The starting design is a nanobody modelled against an RNA polymerase sigma-70 factor of the ECF subfamily from Streptomycetaceae, possibly just one domain of it. All structures and outcomes here come from computation, not from measurements of binding.

Target: METSTTGDRIPAEAVQILEALLNSDEPVHRALLAQIPHLRVTGRCTCSCASIDFGLDRSLVPAAAPSGNPVAEATVVDADGEPVGGVLVFAYDGYLSNLEVYAWGDDQISHLPSPDRLH

Starting nanobody: QVQLQESGGGLVQPGGSLRLSCAASGFTFSGYAMGWFRQAPGKEREFVAASAFNSGLPNYADSVKGRFTISTDNAKNTVYLQMNSLNSGDTAVYYCAAQPFSSSVLRLVSGYAYWGQGTQVTVSS

Modelled complex:
Amino acid sequence: METSTTGDRIPAEAVQILEALLNSDEPVHRALLAQIPHLRVTGRCTCSCASIDFGLDRSLVPAAAPSGNPVAEATVVDADGEPVGGVLVFAYDGYLSNLEVYAWGDDQISHLPSPDRLH
Amino acid sequence: QVQLQESGGGLVQPGGSLRLSCAASGFTFSGYAMGWFRQAPGKEREFVAASAFNSGLPNYADSVKGRFTISTDNAKNTVYLQMNSLNSGDTAVYYCAAQPFSSSVLRLVSGYAYWGQGTQVTVSS
């Protein structure tokens, strides 16, 4: 069951990150924000990092206007407010494509950060 | 083919400044994290600075924070390292490096696929 036409739902944590970073008055961000309910997971990092690849049925929602990548970004901080990594949101052909999570430390960030850690 | 070429190294007195440049060809930065690393004789190559793809949020080694600044000029496909308040501990060969979109760690040498040949910086009184 749990398959193809709906795919795996994107994690609630990914939705929260995308909503936090794309919630602006920019027309590109508003168009991308509307795509979030249609996103499904199409891939994950084969390493232990938290990055996610997205897919969606492009007939269900319009493309955003062309924009450069990343379309949004933030620093991931630790409890002391020190940068420990970052998140980048990418779009291709006007559609959300992936959420990349990278680390400045020696170990990968293996879980999606909560939005209150994004600066 | 992807190529990185550093320039701007040289001999400088303590307290002086240098600006390193790294020109990229065969790709645009819009798919890469860019880093600066350095290696003194007899030591391992160490992280200096990096900027995730086109990010305005770079990161630095503790030993250079406040003195070095990484920046990019995407129109010229060039990354820079401004080095101020240089001291003898900064003497090294400086390397520009690139890795494609990677969700890995950006401070590790092993994450970078492409490297320049290096430019020598010597801080001597």
């Amino acid at each position: 069951m749990e398959t193809s036409t709906t795919g795996d739902r994107i994690p609630a944590e990914a939705v929260q990150i995308l909503e936090a970073l794309l919630n602006s008055d920019e027309p590109v961000h508003r168009a991308l924000l509307a795509q979030i309910p249609h996103l499904r997971v199409t891939g994950r990092c084969t390493c232990s990092c938290a990055s996610i690849d997205f897919g969606l049925d492009r007939s269900l929602v319009p493309a955003a206007a062309p924009s450069g990548n990343p379309v949004a970004e933030a620093t991931v901080v630790d409890a002391d407010g020190e940068p420990v990594g970052g998140v980048l949101v990418f779009a291709y052909d006007g559609y959300l494509s992936n959420l990349e999570v990278y680390a400045w430390g020696d170990d990968q960030i293996s879980h999606l950060p909560s939005p209150d850690r994004l600066h | 083919q992807v190529q990185l070429q550093e320039s701007g190294g040289g001999l400088v007195q303590p307290g002086g400044s240098l600006r390193l440049s790294c020109a990229a060809s065969g790709f645009t930065f819009s798919g890469y994290a860019m880093g600066w690393f350095r290696q003194a004789p007899g030591k391992e190559r160490e992280f200096v600075a990096a900027s995730a793809f086109n990010s305005g949020l770079p990161n630095y080694a503790d030993s250079v924070k406040g003195r070095f600044t990484i920046s990019t000029d995407n129109a010229k496909n060039t990354v820079y390292l401004q080095m101020n308040s240089l001291n003898s501990g900064d003497t090294a060969v400086y390397y520009c490096a690139a890795q494609p979109f990677s969700s890995s760690v950006l401070r590790l040498v092993s994450g970078y696929a492409y490297w320049g040949q290096g430019t020598q910086v010597t801080v001597s009184s």

Residues are numbered sequentially along each chain, not by an antibody scheme. The binder's CDR2 loop lies across the target's Asn69, Glu73 to Thr75, Phe90, Tyr102 and Trp104. Its CDR3 loop runs along target Tyr102 to Asp107, with backbone hydrogen bonds to Ala103. Mutations are always in the binder, and each variant is built on and compared with the running best, initially this design.

## Positions 103 and 108

Q: What happens with Ser103 to Arg plus Leu108 to Lys in CDR3?

A: Predicted affinity decreases. Ser103 rests against target Cys49, and Leu108 grazes target Asp106. With long, positive side chains at both positions, the model finds no reliable pose, and neither mutation can be singled out.

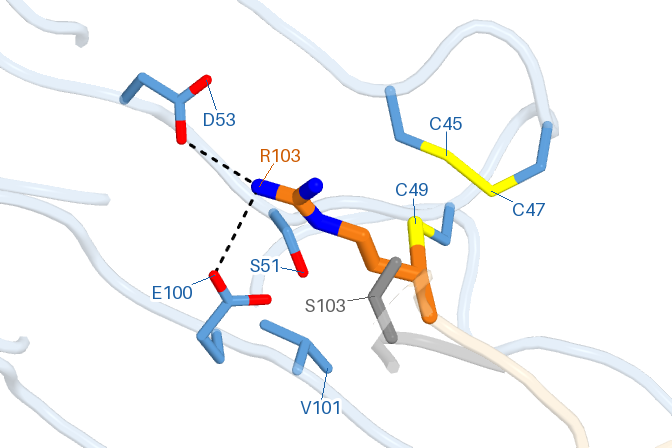
Ser103 to Arg near target Cys47, Cys49 and Glu100, with the old side chain gray, the new one orange and target residues blue. Each close-up shows one of several predicted models, with close polar atoms joined by dashes; only those that persist from model to model count as bonds in the text.

## Positions 57 and 101

Q: How does Leu57 to Arg fare with Phe101 to Met?

A: The pair is expected to hurt. Leu57 in CDR2 covers target Glu73, Ala74 and Thr75, while Phe101 in CDR3 meets target Phe90. The variant's placement is uncertain; more flexible side chains may fit these surfaces less well.

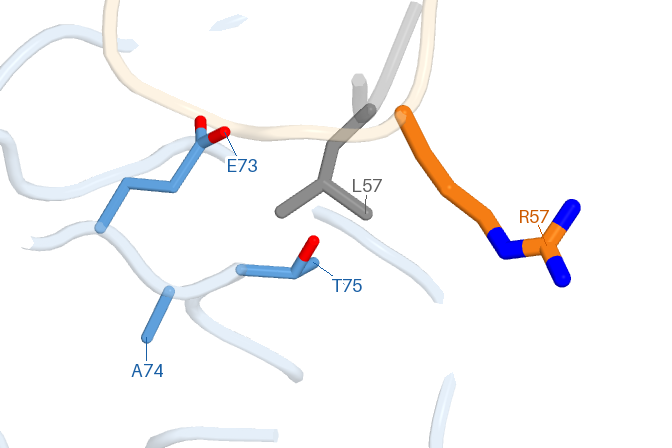
Leu57 to Arg, laid onto the earlier pose beside target Glu73, Ala74 and Thr75.

## Positions 54 and 59

Q: What about Asn54 to Val and Asn59 to Ser in CDR2?

A: Together they lower predicted affinity. Asn54 hydrogen-bonds to the backbone of target Asn69, and Asn59 leans on target Trp104. Valine's side chain cannot hydrogen-bond and serine has less reach, so either could matter, but no dependable pose emerges to check.

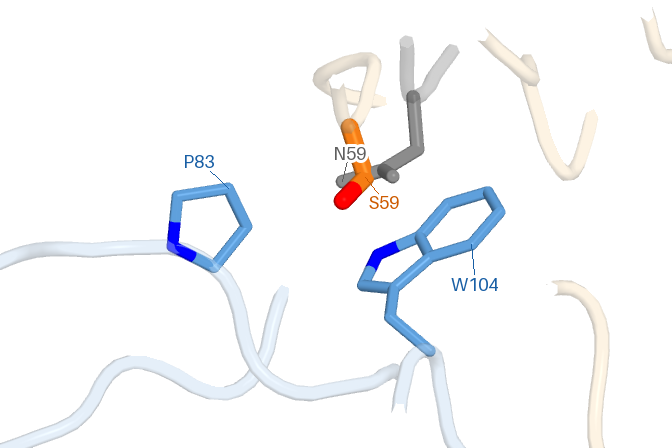
Asn59 to Ser with target Pro83 and Trp104.

## Position 31

Q: What does Gly31 to Asn do in CDR1?

A: It is expected to hurt. Gly31 has no consistent hold on the target and the variant cannot be placed reliably, so contacts do not explain the result.

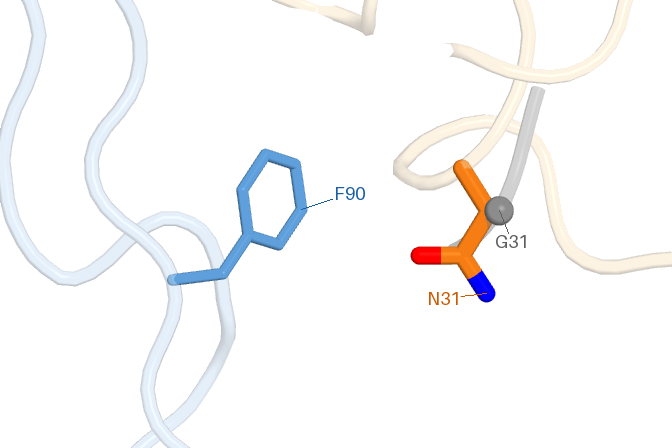
Gly31 to Asn near target Phe90.

## Position 103

Q: How does Ser103 to Ala compare?

A: Predicted affinity falls. Removing the hydroxyl from the residue beside target Cys49 leaves the binding pose uncertain. Since the arginine-containing variant also suffers, a small polar side chain may suit this spot.

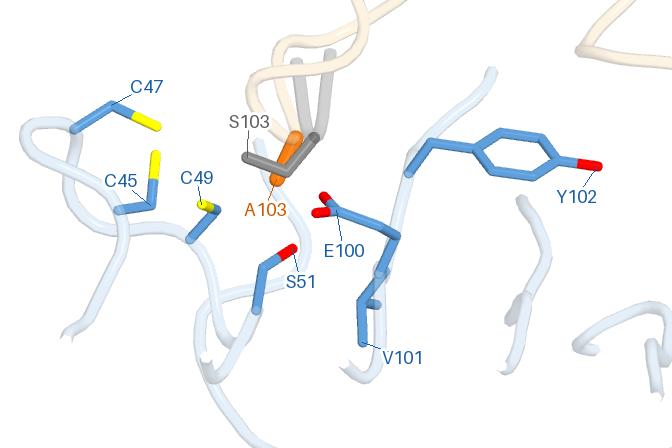
Ser103 to Ala near target Cys45, Cys47 and Cys49.

## Position 102

Q: What follows from Ser102 to Arg in CDR3?

A: Predicted affinity increases, and this variant becomes the running best. The serine makes no lasting contact, whereas arginine lies along target Cys45 and Ser51 and forms salt bridges with target Asp53 and Glu100. Its length and positive charge appear to suit this acidic patch.

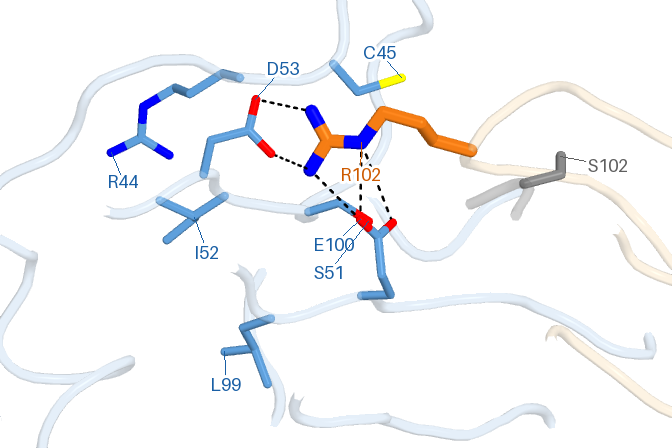
Ser102 to Arg with target Cys45, Ser51, Asp53 and Glu100.

## Position 30

Q: Does Ser30 to Asp in CDR1 make a difference?

A: Predicted affinity is essentially unchanged, so the running best stands. Serine brushes target Phe90 and aspartate brushes target Tyr92, and trading such faint contacts probably counts for little.

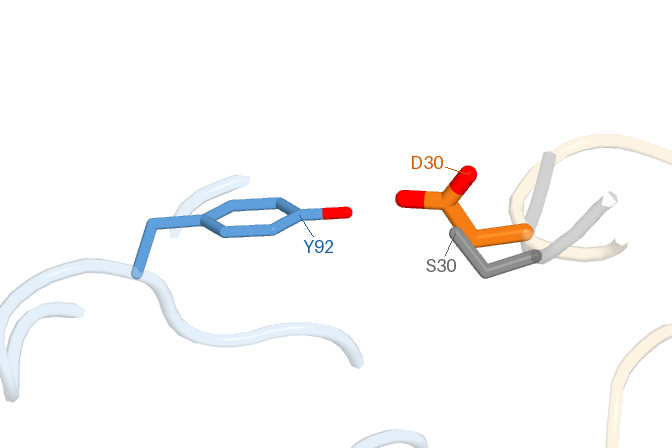
Ser30 to Asp beside target Tyr92.

## Position 104

Q: What is the effect of Ser104 to Gly in CDR3?

A: It is expected to hurt greatly. Ser104 makes a backbone hydrogen bond with target Ala103, and the variant has no trustworthy pose. Glycine retains the necessary backbone atoms, so its flexibility may be the problem, loosening a loop that relies on this bond.

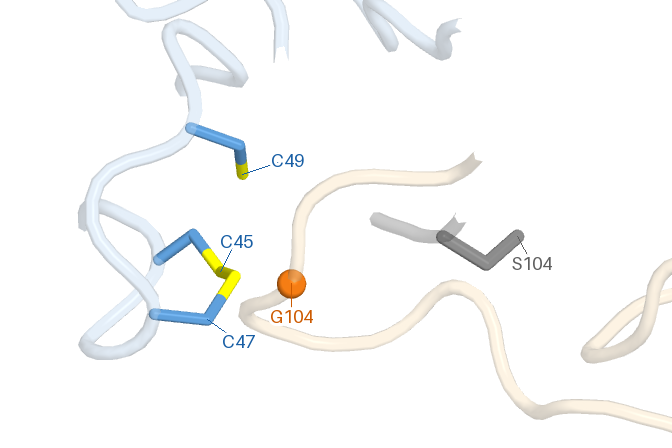
Ser104 to Gly, laid onto the earlier pose near target Cys45, Cys47 and Cys49.

## Positions 52 and 105

Q: What do Ala52 to Pro and Val105 to Pro do together?

A: Predicted affinity rises sharply, giving a new running best. In CDR2, Pro52 keeps alanine's contact with target Tyr102 and adds Trp104. In CDR3, Val105 touches target Asp106 and Gln108, while Pro105 also reaches Ala103, Gly105 and Asp107.

Binder Arg102 gains contact with target Cys49, although binder Ser104 loses its bond to target Ala103. The proline rings may both fill space and stiffen their loops, but their separate shares are unknown.

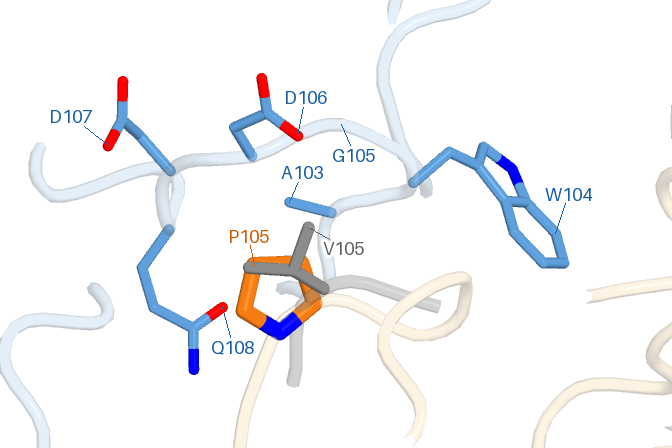
Val105 to Pro beside target Ala103 through Gln108.

## Positions 56 and 101

Q: What comes of Gly56 to Arg with Phe101 to Leu?

A: The combination is expected to help, and both mutations join the running best. Arg56 in CDR2 preserves glycine's backbone hydrogen bond to target Glu73. Leu101 keeps phenylalanine's contacts with target Phe90 and Glu100 and adds Leu88. A branched hydrophobic side chain may fit better there, or arginine may favor the acidic surroundings; neither is tested alone.

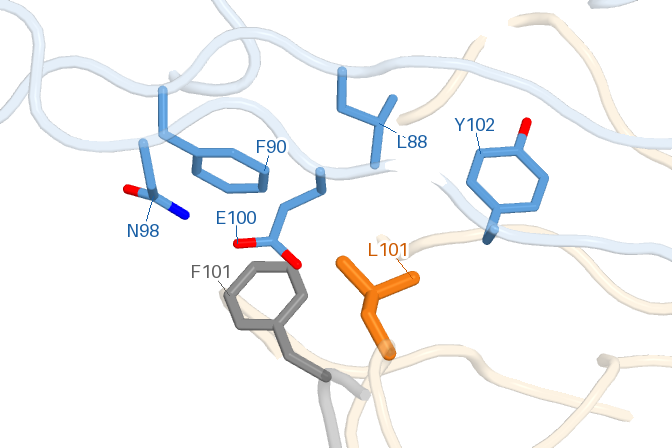
Phe101 to Leu with target Leu88, Phe90 and Glu100.

## Positions 101 and 106

Q: How do Leu101 to Asn and Leu106 to Phe fare in CDR3?

A: They reduce predicted affinity. Asn101 gives up leucine's hold on target Leu88, Phe90 and Glu100. Phe106 retains the contacts with target Tyr102, Ala103 and Trp104 and adds a backbone bond to Trp104.

Other contacts shift: binder Arg56 gains a salt bridge to target Glu73, while binder Asn54 loses its bond to target Asn69. Putting a polar residue on a largely hydrophobic patch is a plausible cause, though the pairing prevents certainty.

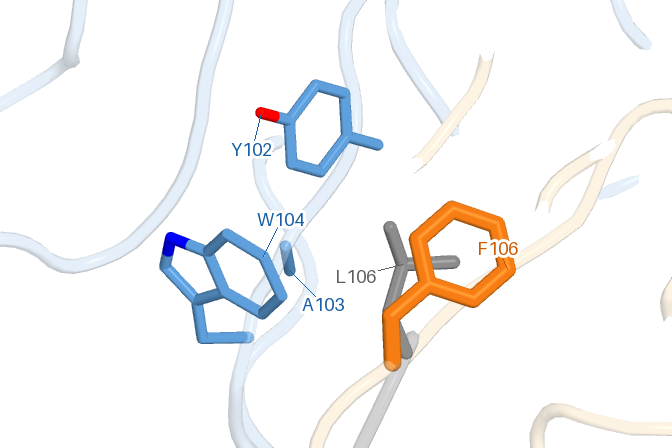
Leu106 to Phe with target Tyr102, Ala103 and Trp104.

## Position 29

Q: What does Phe29 to Asp change in CDR1?

A: Predicted affinity holds about level, and the mutation is not kept. Phe29 has no regular target partner, while Asp29 meets target Tyr92 and hydrogen-bonds to it through backbone. The contacts do not explain why this brings no gain.

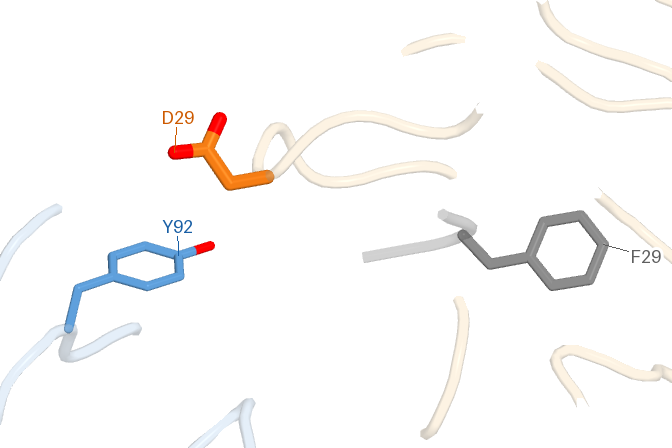
Phe29 to Asp beside target Tyr92, with the old binder laid onto the new pose.

## Position 107

Q: What about Arg107 to Pro in CDR3?

A: This is expected to hurt. Both residues sit against target Trp104, but only arginine makes a backbone hydrogen bond with it. Proline lacks the backbone NH, which likely explains the lost bond. New contacts from binder Ala50 to target Trp104 and binder Arg102 to target Glu100 apparently fail to compensate.

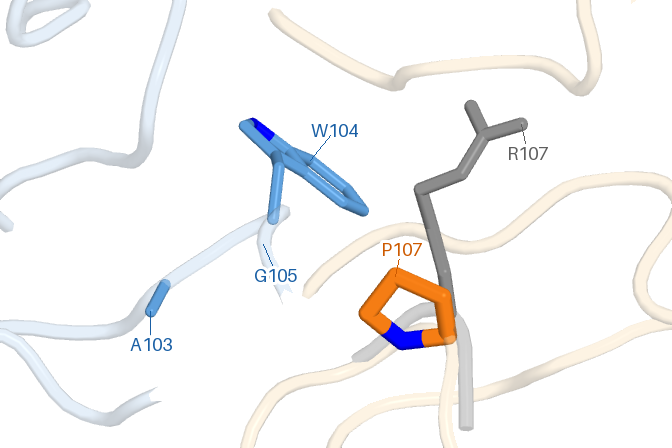
Arg107 to Pro with target Ala103, Trp104 and Gly105.

## Position 104 revisited

Q: How does Ser104 to Gly behave in the current running best?

A: This time predicted affinity hardly moves, and serine stays. Either residue only skims target Gln108, although with glycine, binder Pro105 loses contact with target Ala103. Ser104's backbone bond is already gone, and the neighboring proline may now steady the loop, which would explain why glycine costs so much less than before.

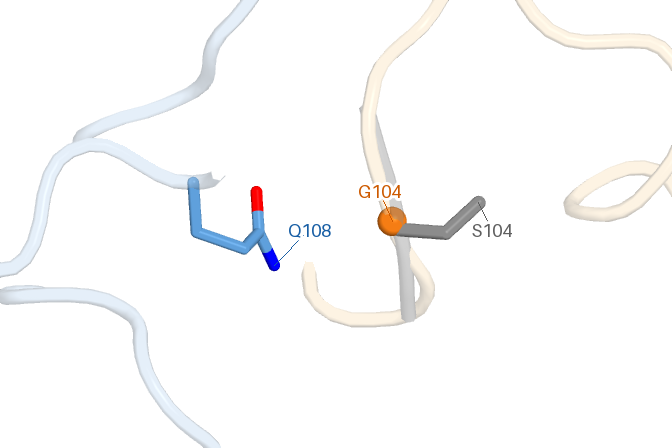
Ser104 to Gly near target Gln108.

## Positions 30 and 31

Q: What happens when Ser30 to Asp and Gly31 to Asn are combined?

A: No real change in affinity is predicted, and neither is carried forward. Ser30 now hydrogen-bonds to target Tyr92; aspartate keeps that bond and adds some packing. Gly31 grazes target Phe90, and asparagine extends this light touch to Tyr92 and Asn98. Binder Leu101 loses contact with target Leu88, perhaps offsetting these additions. Asn31's earlier penalty is not apparent in this setting.

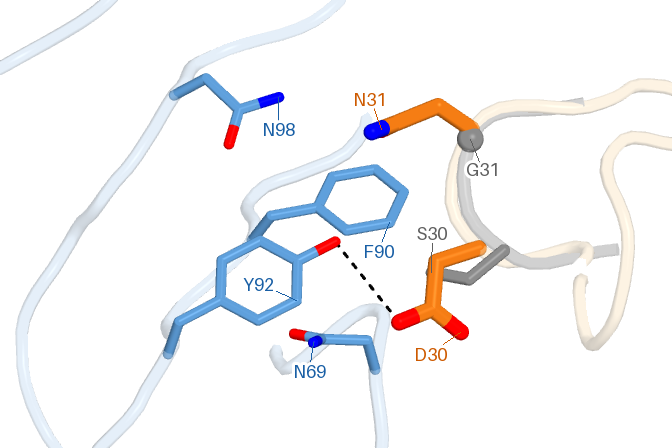
Ser30 to Asp and Gly31 to Asn near target Phe90, Tyr92 and Asn98.

## Positions 54 and 107

Q: What results from Asn54 to Glu together with Arg107 to Pro?

A: Predicted affinity drops steeply. Glu54 only brushes target Asn69 and Pro70, losing asparagine's hydrogen bond to the Asn69 backbone. Pro107 again touches target Trp104 without the backbone bond. Binder Leu101 also loses target Leu88, and binder Pro105 loses target Gly105.

Because Pro107 alone costs less, Glu54 probably adds to the damage. Unlike asparagine, a charged glutamate side chain cannot donate a hydrogen bond.

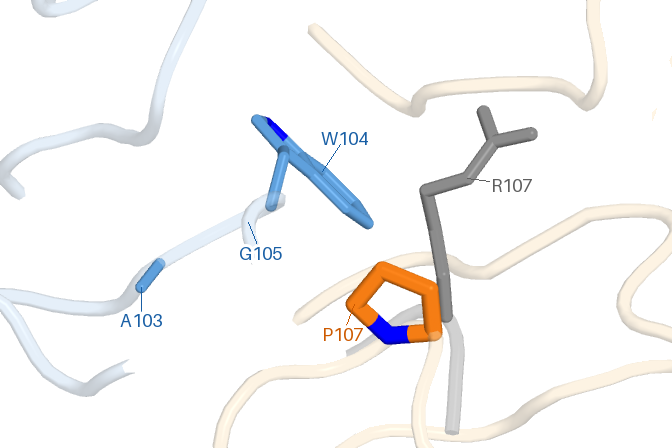
Arg107 to Pro beside target Ala103, Trp104 and Gly105.

## The overall best

The best design carries Ala52 to Pro, Gly56 to Arg, Phe101 to Leu, Ser102 to Arg and Val105 to Pro. Its interface is confidently modelled, and its predicted affinity is far above that of the start.

Sequence: QVQLQESGGGLVQPGGSLRLSCAASGFTFSGYAMGWFRQAPGKEREFVAASPFNSRLPNYADSVKGRFTISTDNAKNTVYLQMNSLNSGDTAVYYCAAQPLRSSPLRLVSGYAYWGQGTQVTVSS

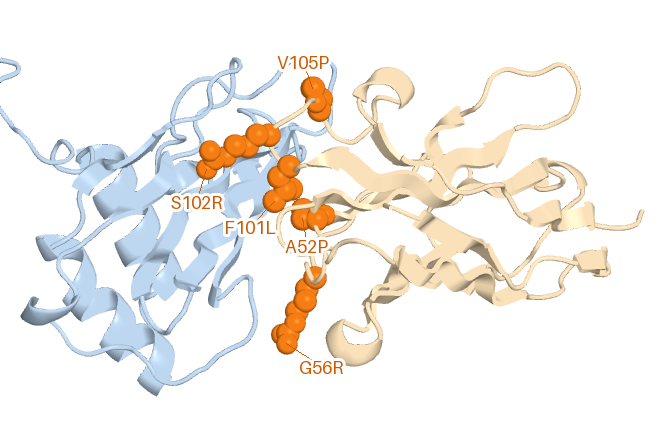
The whole final complex, with the target pale blue, the binder pale orange and side chains that differ from the start as orange spheres.

## What this target wants

The predictions favor a long, positive side chain at binder position 102, reaching target Asp53 and Glu100, and a hydrophobic one such as leucine at 101, against target Leu88 and Phe90. They favor prolines at binder 52 and 105, tested only as a pair, near target Tyr102 and the loop running to Gln108. Binder Leu106 and Arg107 supply packing and backbone bonds along target Tyr102 to Trp104.

In CDR2, the favored arrangement has a hydrogen-bond donor at 54 for target Asn69, Ser55 and Arg56 bonding to target Glu73, Leu57 covering that strand, and Asn59 against target Trp104.

The predictions argue against proline at binder 107, replacing Asn54 or Ser103, and probably a polar residue at 101. Glycine at 104 is risky while that residue bonds to the target's backbone, and extra CDR1 contacts around target Tyr92 bring no predicted gain.